Swapping residues in an antibody against a MoaD/ThiS family protein

The target is a MoaD/ThiS family protein: MRVIIQIPSALRGLTGNAHRVEVEAKTVGEALNALLEKFPAIERYIFDEQRRLRSFVNIFINERDIRTLNGLETRLNDSDRILILPAIAGGGDGWRKYI

The starting antibody Fv, with each chain numbered sequentially: VH: QVQLQQWGAGLLKPSETLSLTCAVYGVSDDDDDAYWIRQPPGKGLEWIGEIDHDEITIYNPSLKSRVTISVDTSKNQFSLKLSSVTAADTAVYYCARPGFEPDSGVQTLGEIWGQGTMVTVSS VL: DIQMTQSPSSLSASVGDRVTITCRASQSVFELLNWYQQKPGKAPKLLIYAASNLSSGVPSRFSGSGSGTDFTLTISSLQPEDFATYYCQQSLIYPPTFGQGTKLEIK

Computed backbone of the complex, before any changes:
């Protein structure tokens, strides 16, 4: 599966200012691993020392939080979009999708 | 080569809605990320919010209840609306986006900012 | 919000001087710290991203260092065009937040 990982503006300094990274992967976890192979510096912002997602990092596939799906085991389709989104200060849902 | 021009009303009364538009020139397809920043006179910078290529928005929690950012892809424009303004909203408002290298087709290691719009809310 | 505190609030220096400006975050931002330059009447310009990387077109006399909570912007040989206000900004957690600014005046 060829999928696009979208890098939020807050993290683009770690991907050479790229806002999209195309990878081949079958699951969200594989896609993140492929991203880390291209940009190893981003790993410590995504995962803690115990290889768990950082509490301030959210992962979405096509607007759905992977925590409501199968987490890192969530399967991907061609042209799926993965969004890495840092937490918003204040603890609320400071964002929403507009169509 | 990518350029931003912005416009909108610069003088408002309290309770009105601030409405600004930013036009993007010189980029065809990877210009959908955009953000707004403001700067009160003689003071520092405050990030207002951003909109990405899928029209997902993120707003500063301090402004979330009053702010709307939208995009018109047919015109390569994005806009800011800020409702119920007070004198505290007096500032220069900037639109900005990531830079773009035409030869490589990827975003550059820079940012492109509009010229700024001074918005004054009468007391 | 992550608070960003700059030091000093202002300074004067001569052409050719080495200048340092510091920025402290209220909590670790790793290396996700940017520096901006703003001249009077102009929009800010990104100088440094991710603590130490020069933005496109920025002269090599500018450099950044630091990680975690403490960061430094250095101008190795001050030029007349470097008269400006400098802002740090964290980009780890929304909203991205700026320091209060450091005004650099040329003697």
């Amino acid at each position: 599966m060829r999928v696009i990982i979208q890098i939020p503006s807050a993290l683009r300094g770690l991907t050479g200012n790229a806002h999209r990274v195309e990878v081949e992967a079958k699951t969200v976890g594989e896609a993140l691993n492929a991203l880390l192979e291209k940009f190893p510096a981003i790993e410590r912002y995504i995962f803690d020392e115990q290889r768990r997602l950082r509490s301030f990092v959210n992962i979405f596939i096509n607007e759905r939080d992977i925590r409501t799906l199968n987490g890192l085991e969530t399967r991907l389709n061609d042209s799926d979009r993965i969004l890495i989104l840092p937490a918003i200060a204040g603890g609320g849902d400071g964002w929403r999708k507009y169509i | 080569q990518v350029q931003l021009q912005q416009w909108g009303a610069g003088l408002l009364k309290p309770s009105e809605t601030l409405s600004l538009t930013c036009a993007v020139y010189g980029v065809s397809d990877d210009d959908d990320d955009a953000y707004w920043i403001r700067q009160p006179p003689g003071k520092g910078l405050e990030w207002i919010g951003e909109i990405d290529h899928d029209e997902i928005t993120i707003y500063n929690p301090s402004l979330k209840s009053r702010v709307t950012i939208s995009v018109d892809t047919s015109k390569n424009q994005f806009s800011l609306k800020l409702s119920s303004v007070t004198a505290a909203d007096t500032a220069v408002y900037y639109c900005a986006r990531p830079g773009f290298e035409p030869d490589s087709g990827v975003q550059t290691l820079g940012e492109i900012w509009g010229q700024g719009t001074m918005v004054t809310v009468s007391s | 919000d992550i608070q960003m505190t700059q030091s000093p609030s202002s300074l004067s220096a001569s052409v050719g001087d080495r200048v340092t400006i510091t920025c402290r975050a209220s909590q670790s931002v790793f290396e996700l710290l940017n520096w901006y330059q703003q001249k009077p009447g102009k929009a800010p310009k990104l100088l440094i991203y991710a603590a130490s990387n020069l933005s496109s077109g920025v002269p090599s006399r500018f450099s950044g260092s630091g990680s975690g909570t403490d960061f430094t912007l250095t101008i190795s040989s001050l030029q007349p065009e470097d008269f400006a206000t400098y802002y740090c900004q964290q980009s780890l957690i929304y909203p991205p937040t700026f320091g209060q600014g450091t005004k650099l005046e040329i003697k």

All structures and outcomes here are computed by a model, so they are plausible predictions that no measurement has checked.

1. What does heavy I56V do in CDR-H2? Predicted binding stays about the same. Isoleucine lies against target Trp95 and Lys97, while valine, one carbon smaller, keeps only Trp95. The contact with Lys97 therefore seems to add little. The starting design remains the parent sequence, the best so far and the basis for the next round.

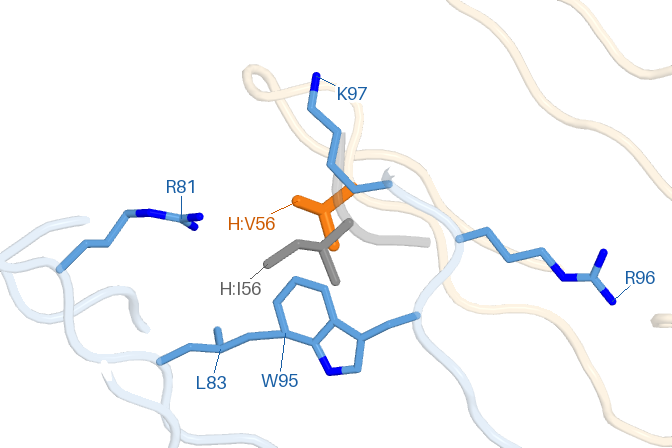
Heavy I56V near target Trp95 and Lys97, with the old side chain in gray, the new one in orange and target residues in blue. Throughout, dashed lines are the polar contacts of just the one model drawn; the text counts only contacts that most of the models share.

2. How does heavy E55F fare with light E31V/L32M? The variant is predicted to bind more weakly and is dropped. In the parent sequence, light Glu31 forms a salt bridge with target Arg44 and hydrogen-bonds to Tyr45, light Leu32 rests against target Leu14 and Tyr45, and heavy Glu55 only grazes the target. The model cannot place the variant reliably. Valine cannot pair with arginine, a plausible cost, but the other swaps may share the blame.

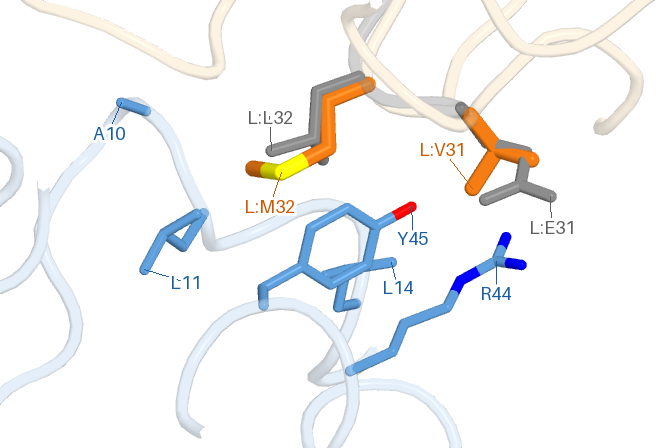
Light E31V/L32M laid onto the parent sequence's pose, near target Leu14, Arg44 and Tyr45.

3. What comes of heavy T57I alone? The modelled interaction gets much stronger, and this becomes the parent sequence. Both CDR-H2 residues bond backbone to backbone with target Arg96 and lie against Tyr98. Isoleucine gives up threonine's side-chain hydrogen bond to the Arg96 backbone and presses against that residue instead, suggesting that nonpolar surface is worth more here than a hydroxyl. Nearby, heavy His53 gains contact with target His19, and heavy Asp54 replaces heavy Asp52 in bonding to target Gln6.

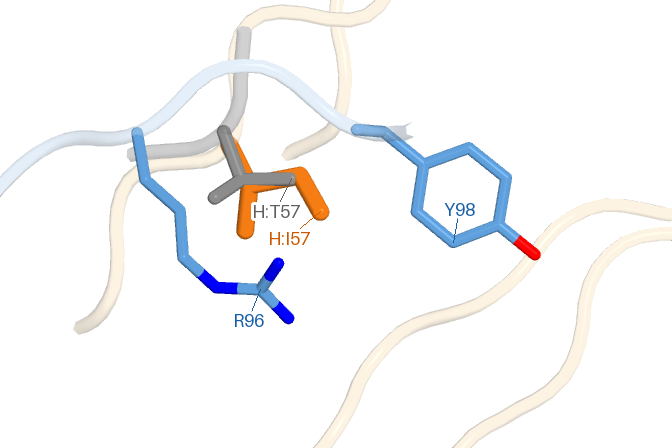
Heavy T57I beside target Arg96 and Tyr98.

4. What happens with heavy D33Y and light Y94N/P95Y? This variant is far inferior by the score and is discarded. Light Tyr94 in CDR-L3 had nestled against target Pro86 and Ile88, its backbone bonded to Ala87 and Ala89; the other two positions made only glancing contact. No dependable structure emerges. Removing the ring and the neighbouring proline may unsettle that loop, though the bulk added at heavy 33 could also matter.

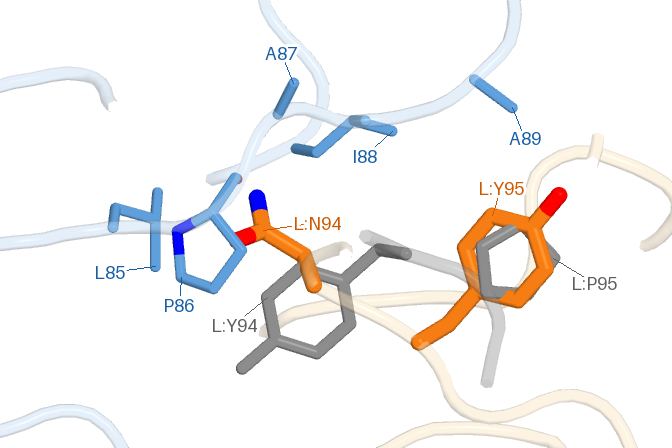
Light Y94N/P95Y laid onto the parent sequence's pose, along target Leu85 to Ala89.

5. What about heavy E50D with light F30I/L92V? The modelled interaction gets weaker, so the parent sequence stays. Light Ile30 keeps phenylalanine's contacts with target Arg54 and Phe56 and adds Tyr45, and light Val92 still meets target Phe56. Heavy Asp50 loses a faint contact with target Ser9, and heavy-chain backbone bonds to target Tyr98 and Asn17 disappear. Three smaller side chains may fill the interface less well, but no single cause stands out.

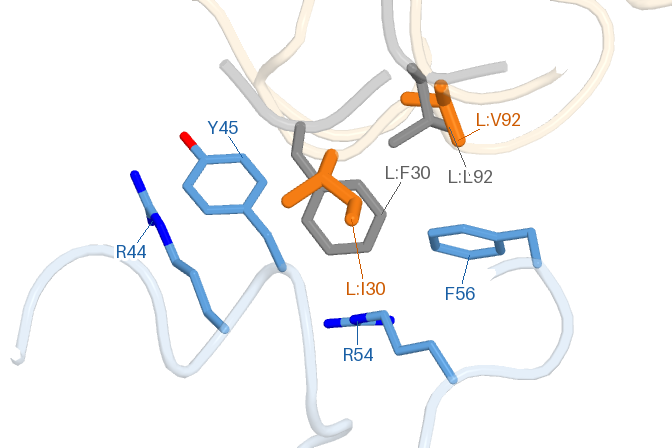
Light F30I/L92V with target Tyr45, Arg54 and Phe56.

6. How does the antibody respond to heavy D52E/I56N and light S91R? It is predicted to bind much more weakly, and the swaps are rejected. Heavy Ile56 had leaned on target Leu83, Trp95 and Lys97, light Ser91 had brushed target Ala10, and heavy Asp52 had no lasting partner. The variant's placement is uncertain. Polar asparagine may suit that largely nonpolar patch poorly, and arginine may be hard to accommodate beside target Ala10.

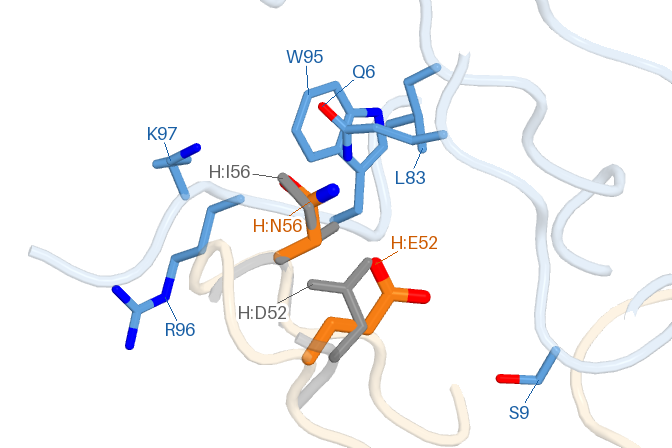
Heavy D52E/I56N laid onto the parent sequence's pose, near target Gln6, Leu83, Trp95 and Lys97.

7. Where do heavy I58V and light Y49W/I93L lead? The variant is about level by the score and is not adopted. Heavy Val58 holds target Ile88 but lets go of Leu85. In the framework, light Trp49 lacks tyrosine's contact with target Gly13, while light 93 moves from target Ala87 to Phe56. Heavy Glu50 gains a bond to target Ser9 as CDR-H3 loses bonds to target Arg12 and Asn17, so gains and losses may cancel.

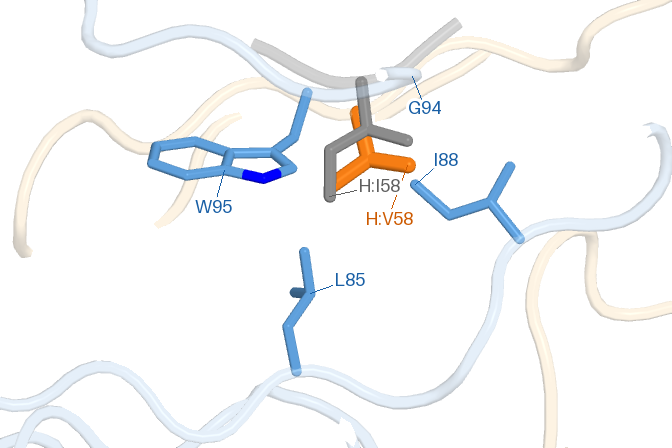
Heavy I58V near target Leu85, Ile88 and Trp95.

8. What is the effect of light L92R by itself? The modelled interaction gets much weaker, and leucine stays. This CDR-L3 leucine sits against the ring of target Phe56, and with arginine the model finds no convincing arrangement. The swap is clearly responsible, probably because it puts a long, positively charged side chain at a hydrophobic contact, in a region that already holds target Arg44 and Arg54.

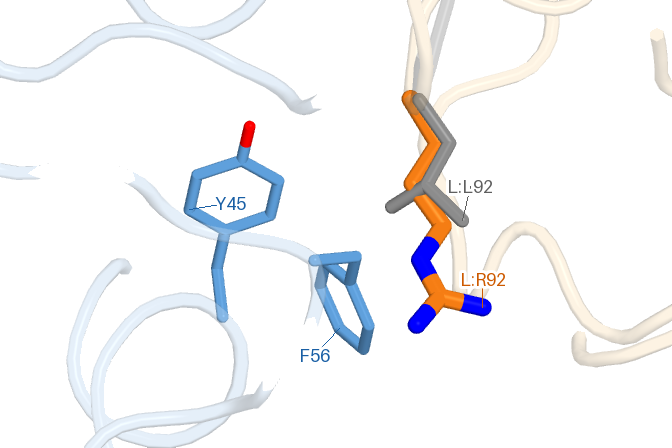
Light L92R laid onto the parent sequence's pose, beside target Tyr45 and Phe56.

9. What follows from heavy D54S/I57T/P98E? The variant is predicted to bind more weakly and is set aside. Heavy Ser54 lacks aspartate's salt bridges to target Arg20 and Arg81 and its hydrogen bond to Gln6. Heavy Thr57 undoes round 3, and the backbone bond to target Arg96 goes as the antibody shifts. In CDR-H3, heavy Glu98 turns proline's contact with target Arg12 into a salt bridge and bonds to His19, apparently too little to compensate.

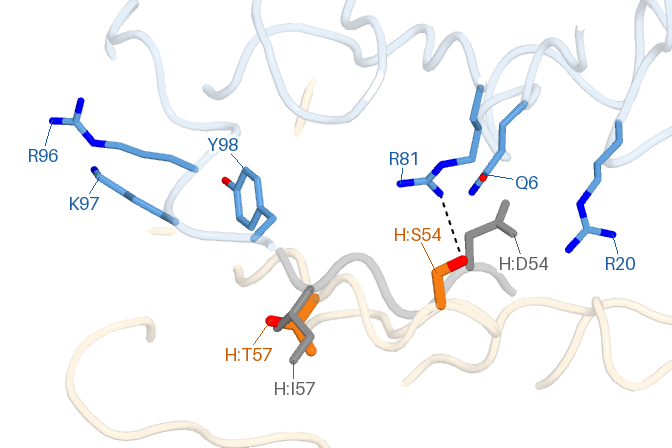
Heavy D54S/I57T with target Gln6, Arg20, Arg81, Arg96 and Tyr98.

10. How do heavy P98M/L109H and light Y49R compare with the parent sequence? Predicted binding is essentially unchanged, and the swaps are not kept. Heavy Pro98 had touched target Arg12 and heavy Leu109 target Asn17, but neither replacement finds a stable partner. Light Arg49 only skims the area around target Gly13, where tyrosine had rested. These contacts seem to carry little of the load.

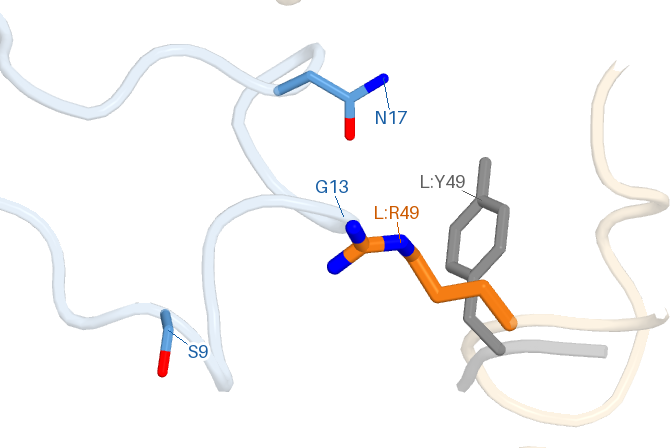
Light Y49R near target Ser9, Gly13 and Asn17.

11. What do heavy D52N/F100Y and light F30L bring? The variant is predicted to bind more tightly and becomes the parent sequence. Light Leu30 in CDR-L1 keeps target Phe56 and trades Arg54 for Tyr45, while neither heavy position has a regular target partner before or after. Leucine may fit well among those aromatic rings, but isoleucine also reached Tyr45 in round 5, and here heavy Asp54 loses its salt bridge to target Arg81. The contacts do not clearly explain the gain.

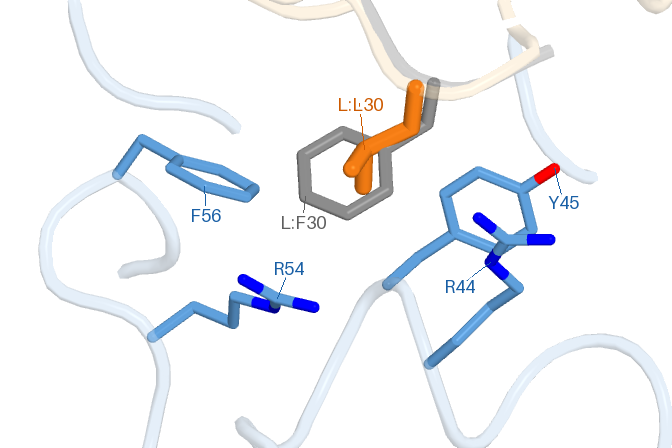
Light F30L with target Tyr45, Arg54 and Phe56.

12. What does heavy E50L/H53E do? The result is far inferior by the score and is not carried forward. The antibody adopts a different pose: heavy 53 leaves target His19 for a salt bridge with Arg12, and heavy 50 exchanges a faint contact with target Ser9 for one with Leu85. As in round 9, a new charge pair with Arg12 apparently cannot pay for a rearranged interface.

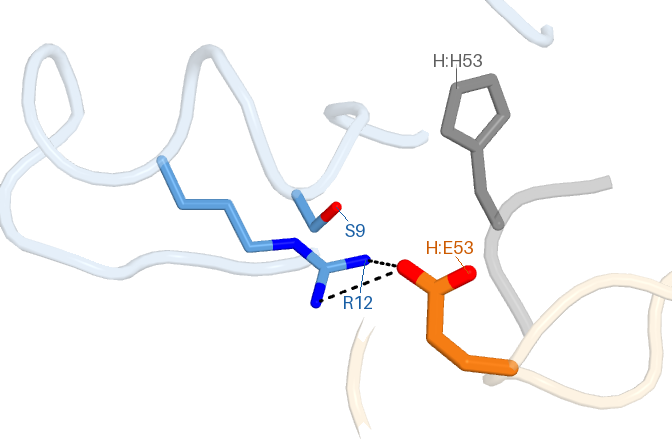
Heavy H53E near target Ser9 and Arg12, with the old antibody laid onto the new pose.

13. How does heavy H53P fare alongside light E31D/S91W? The modelled interaction gets stronger, and all three swaps join the parent sequence. Heavy Pro53 retains histidine's contact with target His19. Light Asp31 preserves the salt bridge to target Arg44 and the hydrogen bond to Tyr45, and now also lies against that tyrosine. Light Trp91 covers target Ser9 and Ala10, where serine hardly reached, and heavy Asp54 regains target Arg81. A snugger fit may explain the gain, though no swap is isolated.

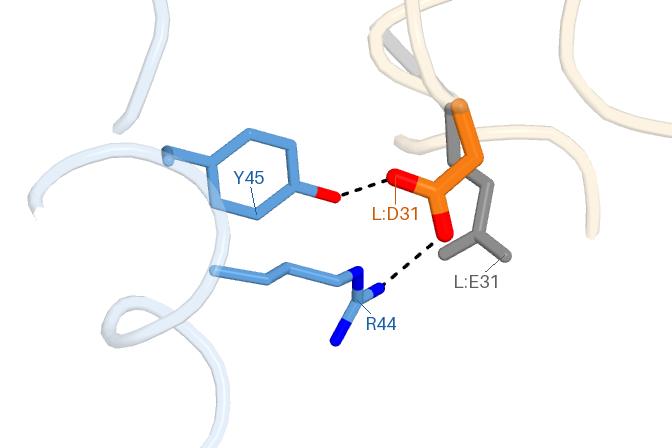
Light E31D beside target Arg44 and Tyr45.

14. What happens with heavy I57V/G99L and light Y94F? The variant is predicted to bind much more weakly, and the parent sequence stands. Heavy Val57 loses the backbone bond to target Arg96 and the contact with Tyr98. Light Phe94 still meets target Pro86 and Ile88, but without the backbone bonds to Ala87 and Ala89. Losing both backbone pairings is the likely cost. Heavy Leu99 finds no partner where glycine grazed target Arg12 and Asn17, and it could also distort CDR-H3.

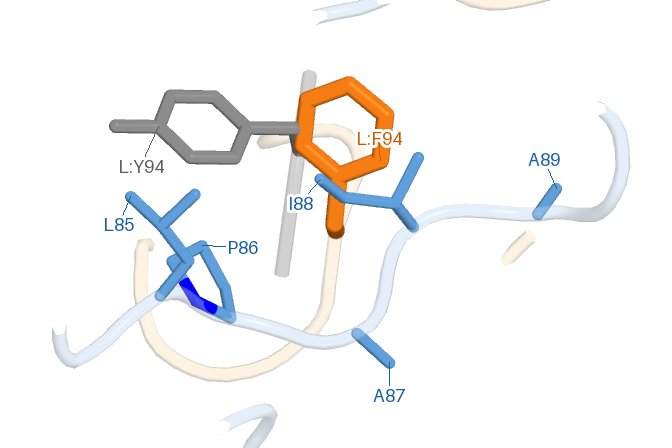
Light Y94F along target Leu85 to Ala89.

15. What comes of heavy D33S/T108V? The variant is superior by the score, and both swaps are kept. In CDR-H1, heavy Asp33 had a salt bridge to target Arg12 and a hydrogen bond to Ser9; serine simply hydrogen-bonds to Arg12. Heavy Asn52 now bonds to target Arg12 too, and heavy Glu50 to target Ser9. Heavy 108 has no consistent contact in either form. Removing one charge from a run of aspartates may let the polar network settle, although the valine could contribute indirectly.

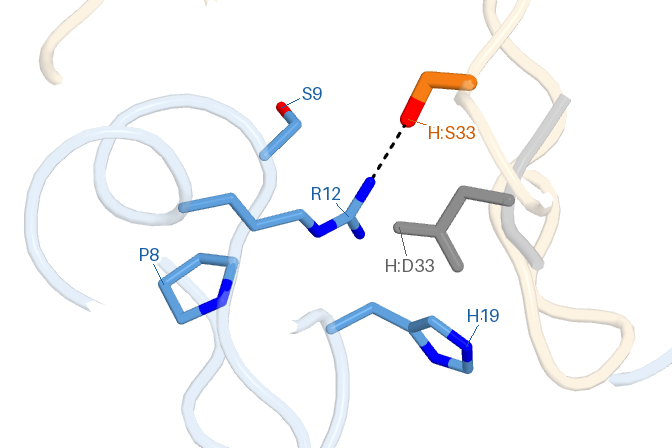
Heavy D33S near target Ser9, Arg12 and His19.

The best design comes from round 15 and is predicted to bind much more tightly than the start, with a confidently modelled interface. It carries heavy D33S/D52N/H53P/T57I/F100Y/T108V and light F30L/E31D/S91W.

Its sequence is: VH: QVQLQQWGAGLLKPSETLSLTCAVYGVSDDDDSAYWIRQPPGKGLEWIGEINPDEIIIYNPSLKSRVTISVDTSKNQFSLKLSSVTAADTAVYYCARPGYEPDSGVQVLGEIWGQGTMVTVSS VL: DIQMTQSPSSLSASVGDRVTITCRASQSVLDLLNWYQQKPGKAPKLLIYAASNLSSGVPSRFSGSGSGTDFTLTISSLQPEDFATYYCQQWLIYPPTFGQGTKLEIK

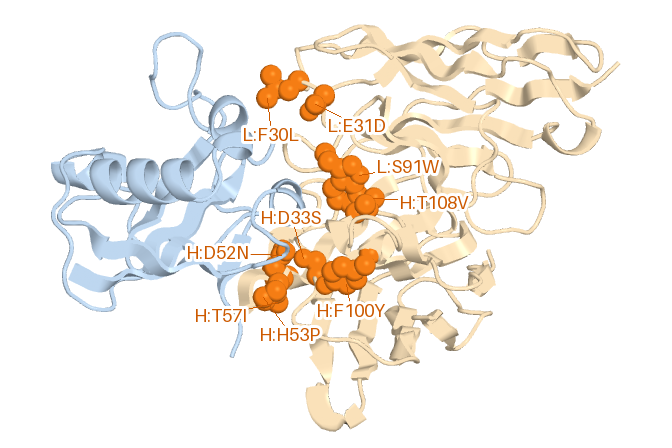
The whole final complex, with the target in pale blue, the antibody in pale orange and side chains that differ from the start as orange spheres.

The predictions favor a binder that pairs its backbone with the target's in two places: heavy 57 with target Arg96, and light 94 with target Ala87 and Ala89. Isoleucine at heavy 57, lying against target Tyr98, is the only gain traced to a single swap. Tyrosine appears preferred at light 94, although its replacements always come with other swaps.

Around these anchors, the predictions favor leucine at light 92 against target Phe56 and aliphatic side chains at heavy 56 and 58 against target Leu83 and Ile88, where valine seems tolerated. Acidic residues suit light 31, facing target Arg44 and Tyr45, and heavy 54, facing target Gln6 and Arg20. Small, neutral hydrogen-bonding residues at heavy 33 and 52 appear sufficient for target Arg12.

The clearest thing to avoid is arginine at light 92. With less certainty, the predictions also argue against removing the acids at light 31 and heavy 54, making heavy 56 polar, or accepting a new salt bridge to target Arg12 at the price of a shifted pose.